User: An arginine, just after a glutamate and an aspartate, stands out at this site on a cupin type-2 domain-containing protein from Caproiciproducens faecalis. The binder is an antibody Fv.

Target: MEKIYKKMAQENWKDVVVNDRRVGVKIKNFEAEKANLRLQEIEYTGRDSKAHQHIHEQIVITIRGTMDMTIEDRVYHLEPGDFIAIPPDAMHYTRVTDPNGVNNLLIFIPKQDERY

Starting Fv: VH: QVQLVESGGGVVQPGRSLRLSCAASGFDISKKSVHWVRQAPGKGLEWVAVMYGYDGDTDYVDSVKGRFTISRDNSKNTLYLQMNRLRAEDTAVYYCARGFISGPSDENTGNPNYRNVWGQGTTVTVSS VL: DIQMTQSPSSLSASVGDRVTITCRASQGIYEFLGWYQQKPGKAPKRLIYAADNLESGVPSRFSGSGSGTEFTLTISSVQPEDFVTYYCLQIYSGPITFGGGTKVEIK

Folding the sequences together gives this model.
């Protein structure tokens, strides 16, 4: 656990890069004792993200905007205040449906060093 | 090789019960959504019910709610449809099917995770 | 629930004709639409996924188009084995719903 508290408004956004390209996603991280937390902002692109999976359970809370999340073979329509938990190793991908983008809080459990 | 095989159809009187089975092979039924779709003689396809992968959430077409129940036995990799209080209008061929979601629109070229698979169907006839 | 209106319910064609079948959704579904073929006594078979992507092994005379609320299946030159029934299916929102079907008959 790095800190008990972090004022996220003072943190810089970082662009997410996949295969040397920015993908319209920016993040801020907070590392707690048992979980990693992430603020996420995603641009509207009209396209699906790449499908991927990871060993962590990932909880997504939509704060602003709307998006669709496909987990394996089911589509979930997320609105502000909605919670969704992506099971460990489940394939998932997203599409932002709000023209103004979407903001999410992500929680990854357990807190482990993820090797790409 | 992904397969679904239905069984348990038959001829029954109105008000009676039947249980259909959908045996899956080539994938883990606990991680995929499997649907029941029926087709009355000379009619179109009608979605009946789904059990979603992972949490096992279910949904049903209104005409069967309270009468039909999906369950699964993960150790046998098999889905069941318990059909109670059968009516004449339940007469149909019943299919189980999976893989209706096709994956990201740019990426699904033969990915087995999204392969659409139907069983051969099992016939239920409800007649007095 | 999303209503799928498929038209026509039947049509007649000669071998070699261009055949067009349409589906209209009661609300936007983006590209979350599939086209299915069903031969008598057989389970349906998917031809087109995500509105315009041809399933592996399906002849190139089949094509799909559309997004949002209006979708089209086209057979550019109908063959004897194509005189069967076709369905669209929306998968954007549960419950998933089929169109009413189109029977393609030999003239």
């Amino acid at each position: 656990m790095e800190k008990i508290y972090k004022k996220m408004a003072q943190e810089n956004w970082k662009d997410v890069v996949v295969n040397d390209r920015r993908v319209g996603v920016k993040i801020k991280n907070f590392e707690a004792e048992k979980a990693n937390l992430r603020l996420q902002e995603i641009e509207y692109t009209g396209r699906d993200s790449k499908a991927h999976q990871h060993i962590h359970e990932q909880i997504v809370i939509t704060i602003r905007g709307t998006m669709d999340m496909t987990i394996e073979d089911r589509v979930y329509h997320l609105e502000p205040g909605d919670f969704i938990a992506i099971p460990p190793d489940a394939m998932h991908y997203t599409r932002v449906t709000d023209p103004n983008g979407v903001n999410n809080l992500l929680i990854f459990i357990p807190k482990q060093d993820e090797r790409y | 090789q992904v397969q679904l095989v239905e069984s348990g159809g038959g001829v029954v009187q109105p008000g009676r019960s039947l249980r259909l089975s959908c045996a899956a092979s080539g994938f883990d039924i606990s991680k995929k959504s499997v649907h029941w779709v029926r087709q009355a003689p000379g009619k179109g396809l009608e979605w009946v019910a789904v059990m979603y992968g992972y949490d096992g959430d279910t949904d049903y077409v209104d005409s069967v709610k309270g009468r039909f129940t999906i369950s699964r036995d993960n150790s046998k990799n098999t889905l069941y449809l318990q059909m109670n209080r059968l009516r004449a209008e339940d007469t149909a061929v019943y299919y189980c099917a999976r893989g209706f979601i096709s994956g990201p629109s740019d990426e699904n070229t033969g990915n087995p995770n999204y392969r659409n698979v139907w069983g051969q169907g099992t016939t239920v006839t409800v007649s007095s | 629930d999303i209503q799928m209106t498929q038209s026509p319910s039947s049509l007649s064609a000669s071998v070699g004709d261009r055949v067009t079948i349409t589906c209209r959704a009661s609300q936007g579904i983006y590209e979350f639409l599939g086209w299915y073929q069903q031969k008598p006594g057989k389970a349906p078979k998917r031809l087109i996924y995500a509105a315009d992507n041809l399933e592996s092994g399906v002849p190139s005379r089949f094509s799909g188009s559309g997004s949002g609320t209006e979708f089209t299946l086209t057979i550019s030159s109908v063959q004897p084995e194509d005189f069967v029934t076709y369905y669209c299916l929306q998968i954007y929102s549960g419950p998933i719903t089929f169109g009413g079907g189109t029977k393609v008959e030999i003239k």

How should I read the mutants?

Reply: All structures and outcomes here come from modelling, so they are plausible but untested. Each mutant is built on and compared with the reference, the best design so far. Numbering is sequential along each chain, and residues without VH or VL belong to the target.

User: VH I101, in CDR-H3, rests against D73. Is VH I101T predicted to be the better binder?

Reply: No, predicted worse. The model cannot place this mutant reliably. Threonine is smaller and more polar, so hydrophobic bulk may matter here.

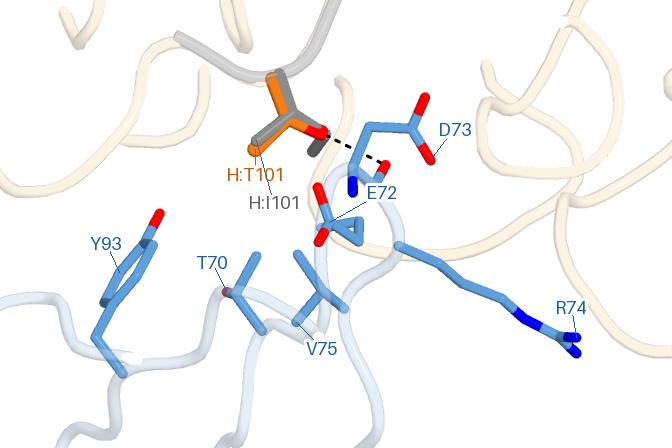
VH I101T near D73, R74 and V75, with the old side chain gray, the new one orange and target residues blue. These views use one predicted model apiece and draw its polar contacts as dashes; the description keeps to bonds found in a majority of the models.

User: VH Y52, in CDR-H2, lies against R74. Would VH Y52Q be a gain or a loss?

Reply: Neither one, by prediction. Glutamine also lies against the arginine, suggesting that this contact needs no aromatic ring.

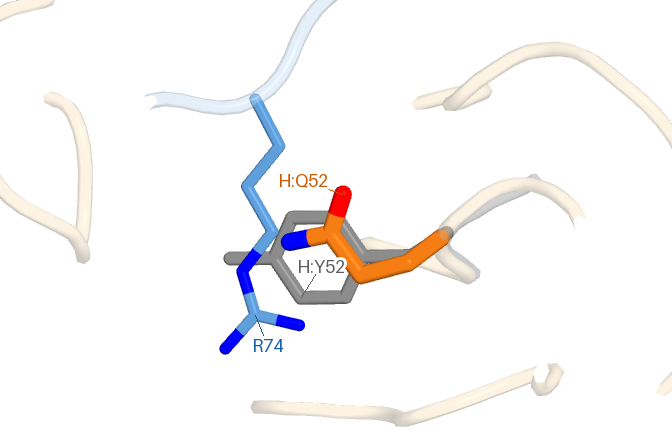
VH Y52Q beside R74.

User: VH N113, in CDR-H3, hydrogen-bonds to E72. How would VH N113T change the interaction?

Reply: It likely wouldn't. Threonine gives up that bond and touches M91, while VH Y114 meets Y93. The new packing may offset the loss.

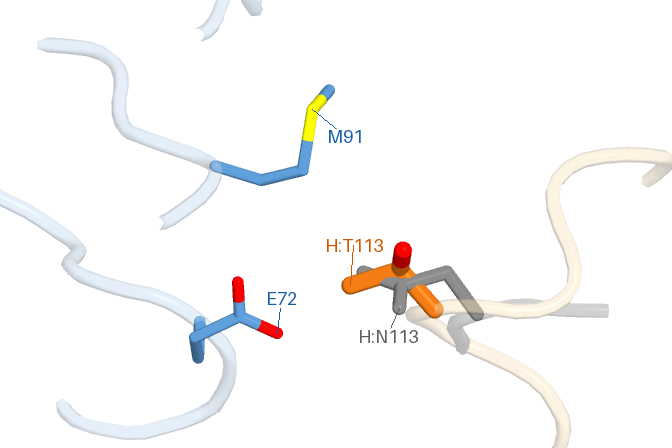
VH N113T with E72 and M91.

User: VH S105, in CDR-H3, bonds to D48 through its backbone. Give me a call on VH S105T: keep, cut, or indifferent?

Reply: Indifferent; predicted binding is flat. The bond survives, probably because it doesn't rely on the side chain. VL Y92 adds a hydrogen bond to H77 without evident benefit.

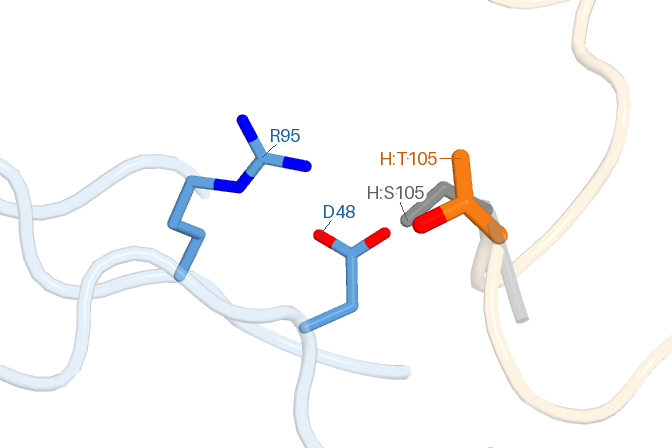
VH S105T near D48 and R95.

User: VL F32, in CDR-L1, only grazes V75. With that same serine bonded to D48, is VH S105N + VL F32Y expected to bind better?

Reply: Yes, predicted better, and it becomes the reference. VH N105 retains the backbone bond, and VL Y32 settles against V75. Closer packing may help, but neither change is tested alone.

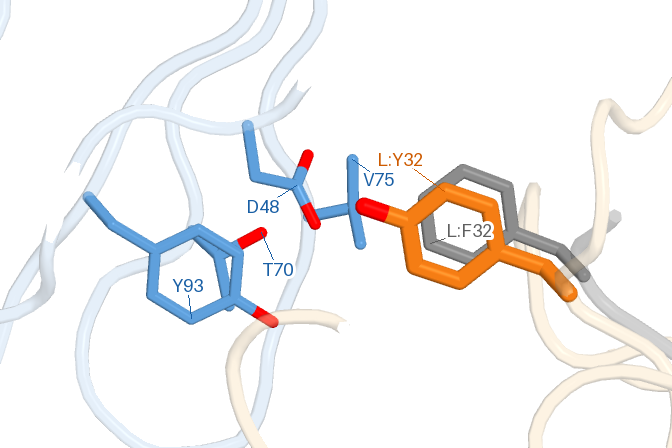
VL F32Y with D48, T70, V75 and Y93.

User: VH Y52 touches R74, and VH P104, in CDR-H3, sits against A51 and Y93. Gain or loss for VH Y52F + VH P104L?

Reply: A large predicted loss, with no dependable bound arrangement. Since glutamine is tolerated at VH 52, a bulky leucine replacing the rigid proline is a suspect, though the pair cannot be separated.

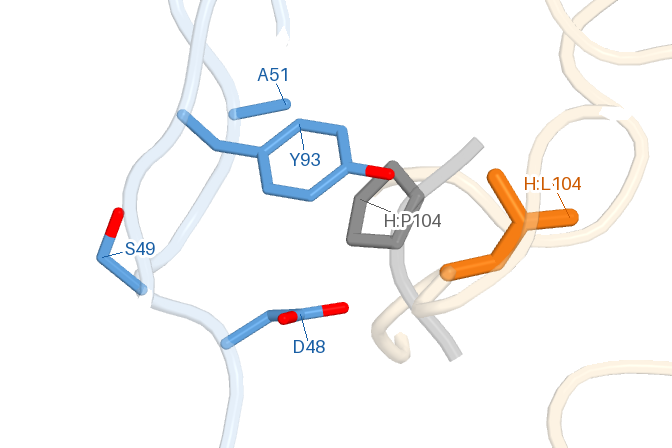
VH P104L near D48, S49, A51 and Y93.

User: How would VH P104D alone, replacing that proline against A51 and Y93, affect the interaction?

Reply: It likely wouldn't change its strength. Aspartate makes no lasting contact and VH S33 loses its bonds to D73, but VH I101 gains a backbone bond to D73 and contact with T70 and R74. That rearrangement may compensate.

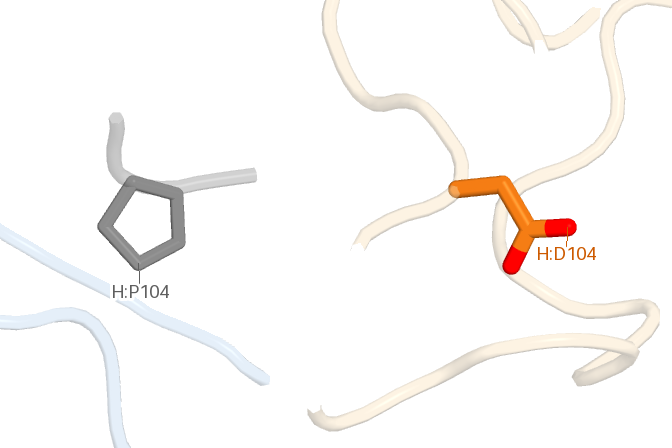
VH P104D, with the old binder laid onto the new pose.

User: VL I91, in CDR-L3, just brushes V75. Your call on VL I91K?

Reply: Indifferent; modelled binding is flat. Lysine also only skims V75, so its charge apparently finds no partner. VL Y32 picks up a hydrogen bond to D48.

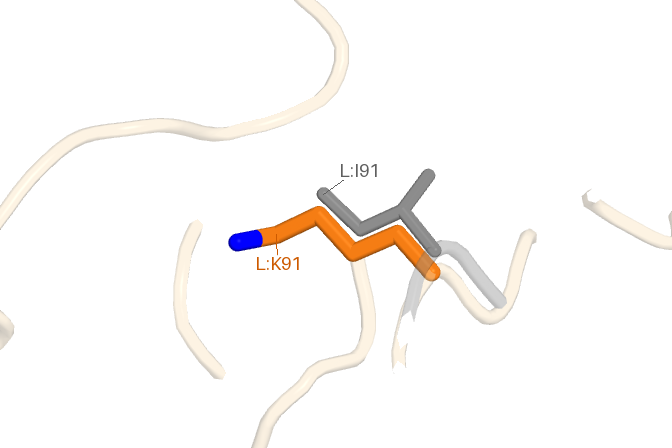
VL I91K, with no target residue close enough to draw.

User: VH S33, in CDR-H1, bonds to D73 through side chain and backbone. VL E31, in CDR-L1, forms a salt bridge with R95 but sits near the like-charged D48. Is VH S33I + VL E31W predicted to bind better?

Reply: No, predicted worse. Isoleucine keeps the backbone bond and touches D73 and R74, while tryptophan lies against R95 and T97. Elsewhere, VH D55 pairs with R74 and VL Y92 leaves D68. The new contacts seemingly cannot replace the lost hydroxyl bond and R95 salt bridge, though either change could be responsible.

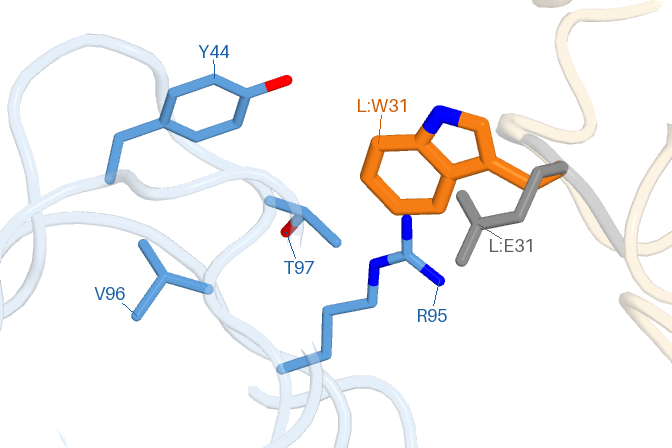
VL E31W near Y44, R95 and T97, with the old binder laid onto the new pose.

User: VH N105 has its backbone bond to D48, and VH Y114, in CDR-H3, hardly reaches E72 and M91. Would VH N105R + VH Y114F be a gain or a loss?

Reply: Neither, in the model. Arginine keeps that bond and adds one to the G46 backbone, while phenylalanine nestles against A51, M91 and Y93. Repulsion between the arginine and R95, and VL Y92 leaving D68, may cancel those gains.

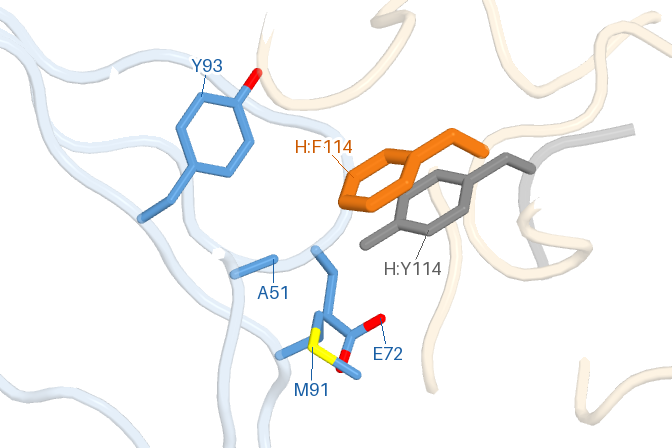
VH Y114F with A51, E72, M91 and Y93.

User: VH S102, in CDR-H3, has no persistent target contact. How would VH S102G change the interaction?

Reply: It is predicted to strengthen it, making this the reference. Glycine has no lasting contact either, but VH P104 now touches D48, VH N105 bonds to the D48 backbone, and VH Y114 meets Y93. VL E31 no longer crowds D48, although VL Y92 loses D68. Glycine's backbone freedom probably lets the loop fit better.

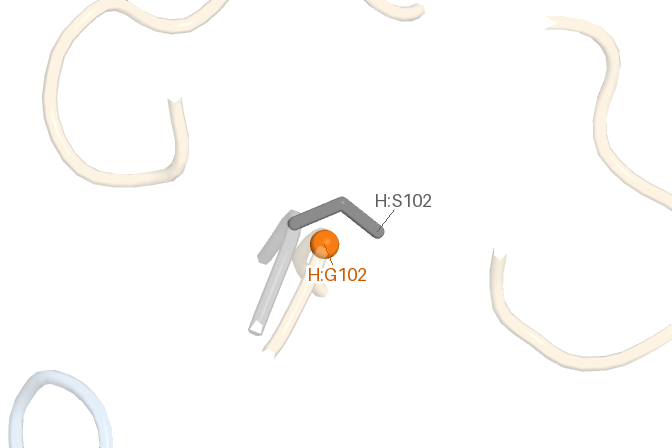
VH S102G, with no target residue close enough to draw.

User: Next door, VH G103 bonds to Y93 through its backbone. Keep, cut, or indifferent on VH G103S?

Reply: Indifferent; predicted binding is flat. Serine only grazes Y93, and VH N105 loses part of its hold on D48. The contacts don't explain why this costs so little.

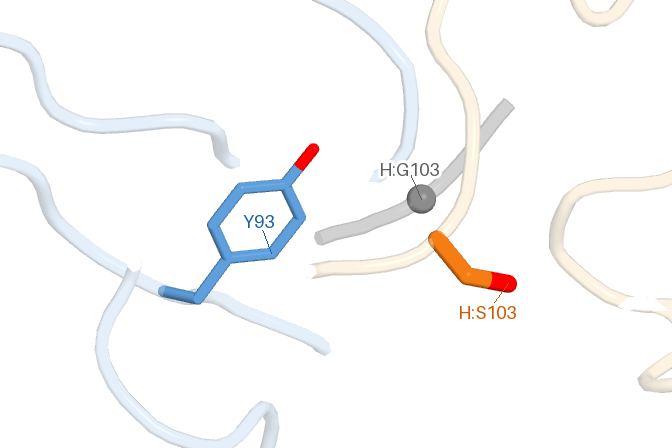
VH G103S beside Y93.

User: VL E31 still pairs with R95. Is VL E31D predicted to be the better binder?

Reply: Yes, predicted far better, and it becomes the reference. Aspartate preserves the salt bridge, and VH I101 gains contact with V75. A shorter, less flexible acid may let the Fv sit more snugly, though the contacts hardly account for so large an effect.

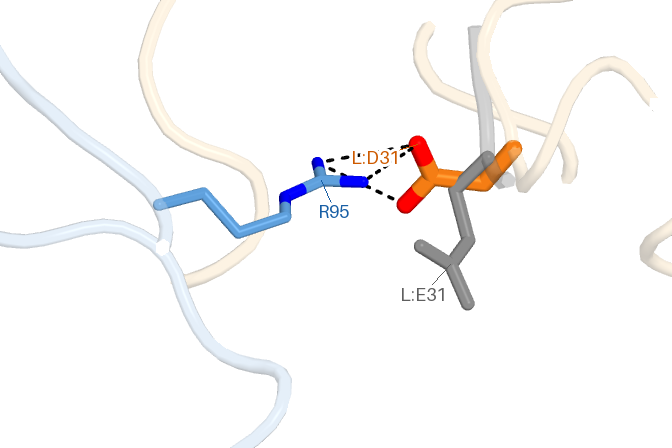
VL E31D beside R95.

User: VH P104 now rests against D48, A51 and Y93. Gain or loss for VH P104S?

Reply: A predicted loss. Serine retains only Y93, and a new salt bridge from VH E107 to K50 doesn't make up for it. Proline's packing probably matters in this reference; aspartate's neutral result comes from an earlier one, with a rearranged interface.

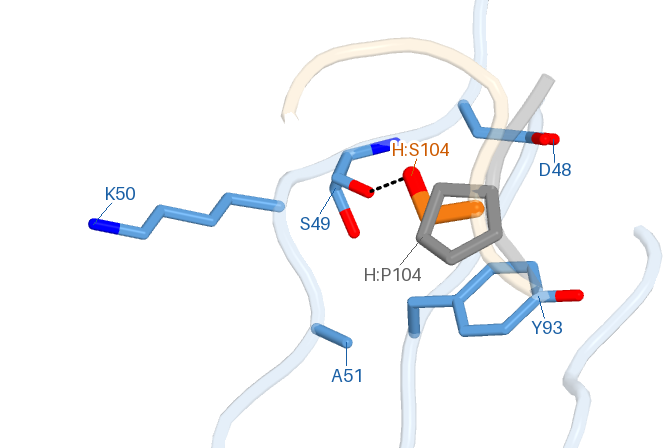
VH P104S with D48, S49, K50, A51 and Y93.

User: VL I91 now has no stable target contact. How would VL I91T change the interaction?

Reply: It is expected to weaken it. Threonine only brushes V75, so direct contacts offer no explanation. Perhaps a longer side chain, whether isoleucine or the lysine tolerated earlier, supports the neighbouring loops.

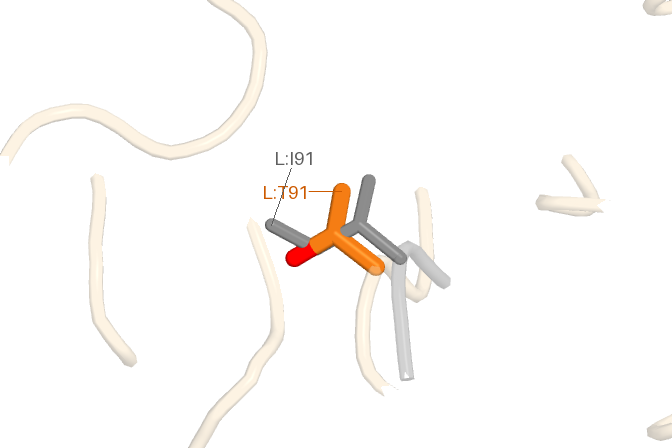
VL I91T, with no target residue close enough to draw.

User: Which design comes out best?

Reply: The one carrying VH S102G + VH S105N + VL E31D + VL F32Y. It is predicted to bind far better than the start, with a confidently modelled interface.

Final Fv: VH: QVQLVESGGGVVQPGRSLRLSCAASGFDISKKSVHWVRQAPGKGLEWVAVMYGYDGDTDYVDSVKGRFTISRDNSKNTLYLQMNRLRAEDTAVYYCARGFIGGPNDENTGNPNYRNVWGQGTTVTVSS VL: DIQMTQSPSSLSASVGDRVTITCRASQGIYDYLGWYQQKPGKAPKRLIYAADNLESGVPSRFSGSGSGTEFTLTISSVQPEDFVTYYCLQIYSGPITFGGGTKVEIK

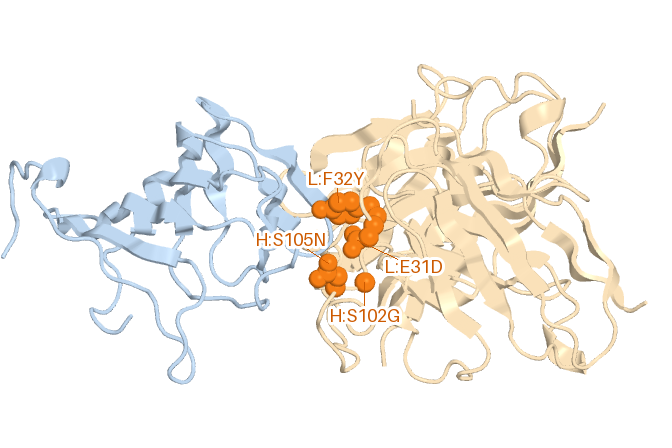
The final complex, with the target pale blue, the binder pale orange and side chains that differ from the start as orange spheres.

User: What does this target want from a binder?

Reply: The predictions favor complementary charges: VH K32 at E72, VH D57 at R74, VH D106 at R47, and especially a short acid, VL D31, at R95. Hydrogen bonds run from VH S33 to D73, VH N113 to E72, VH N105 to D48, and VL Y32 to D68, with that tyrosine also covering V75. Tyrosines at VH 54, VH 114, VL 30 and VL 92 meet P87, Y93, T97 and H77, respectively.

In CDR-H3, they favor hydrophobic VH I101 against D73 and V75, flexible VH G102, and VH P104 against D48, A51 and Y93. VH 52, 103, 105 and 113 tolerate the single changes tried.

They disfavor threonine at VH 101 or VL 91, serine at VH 104, the pair VH Y52F + VH P104L, and replacing both polar partners of D73 and R95 at VH 33 and VL 31 with hydrophobic bulk.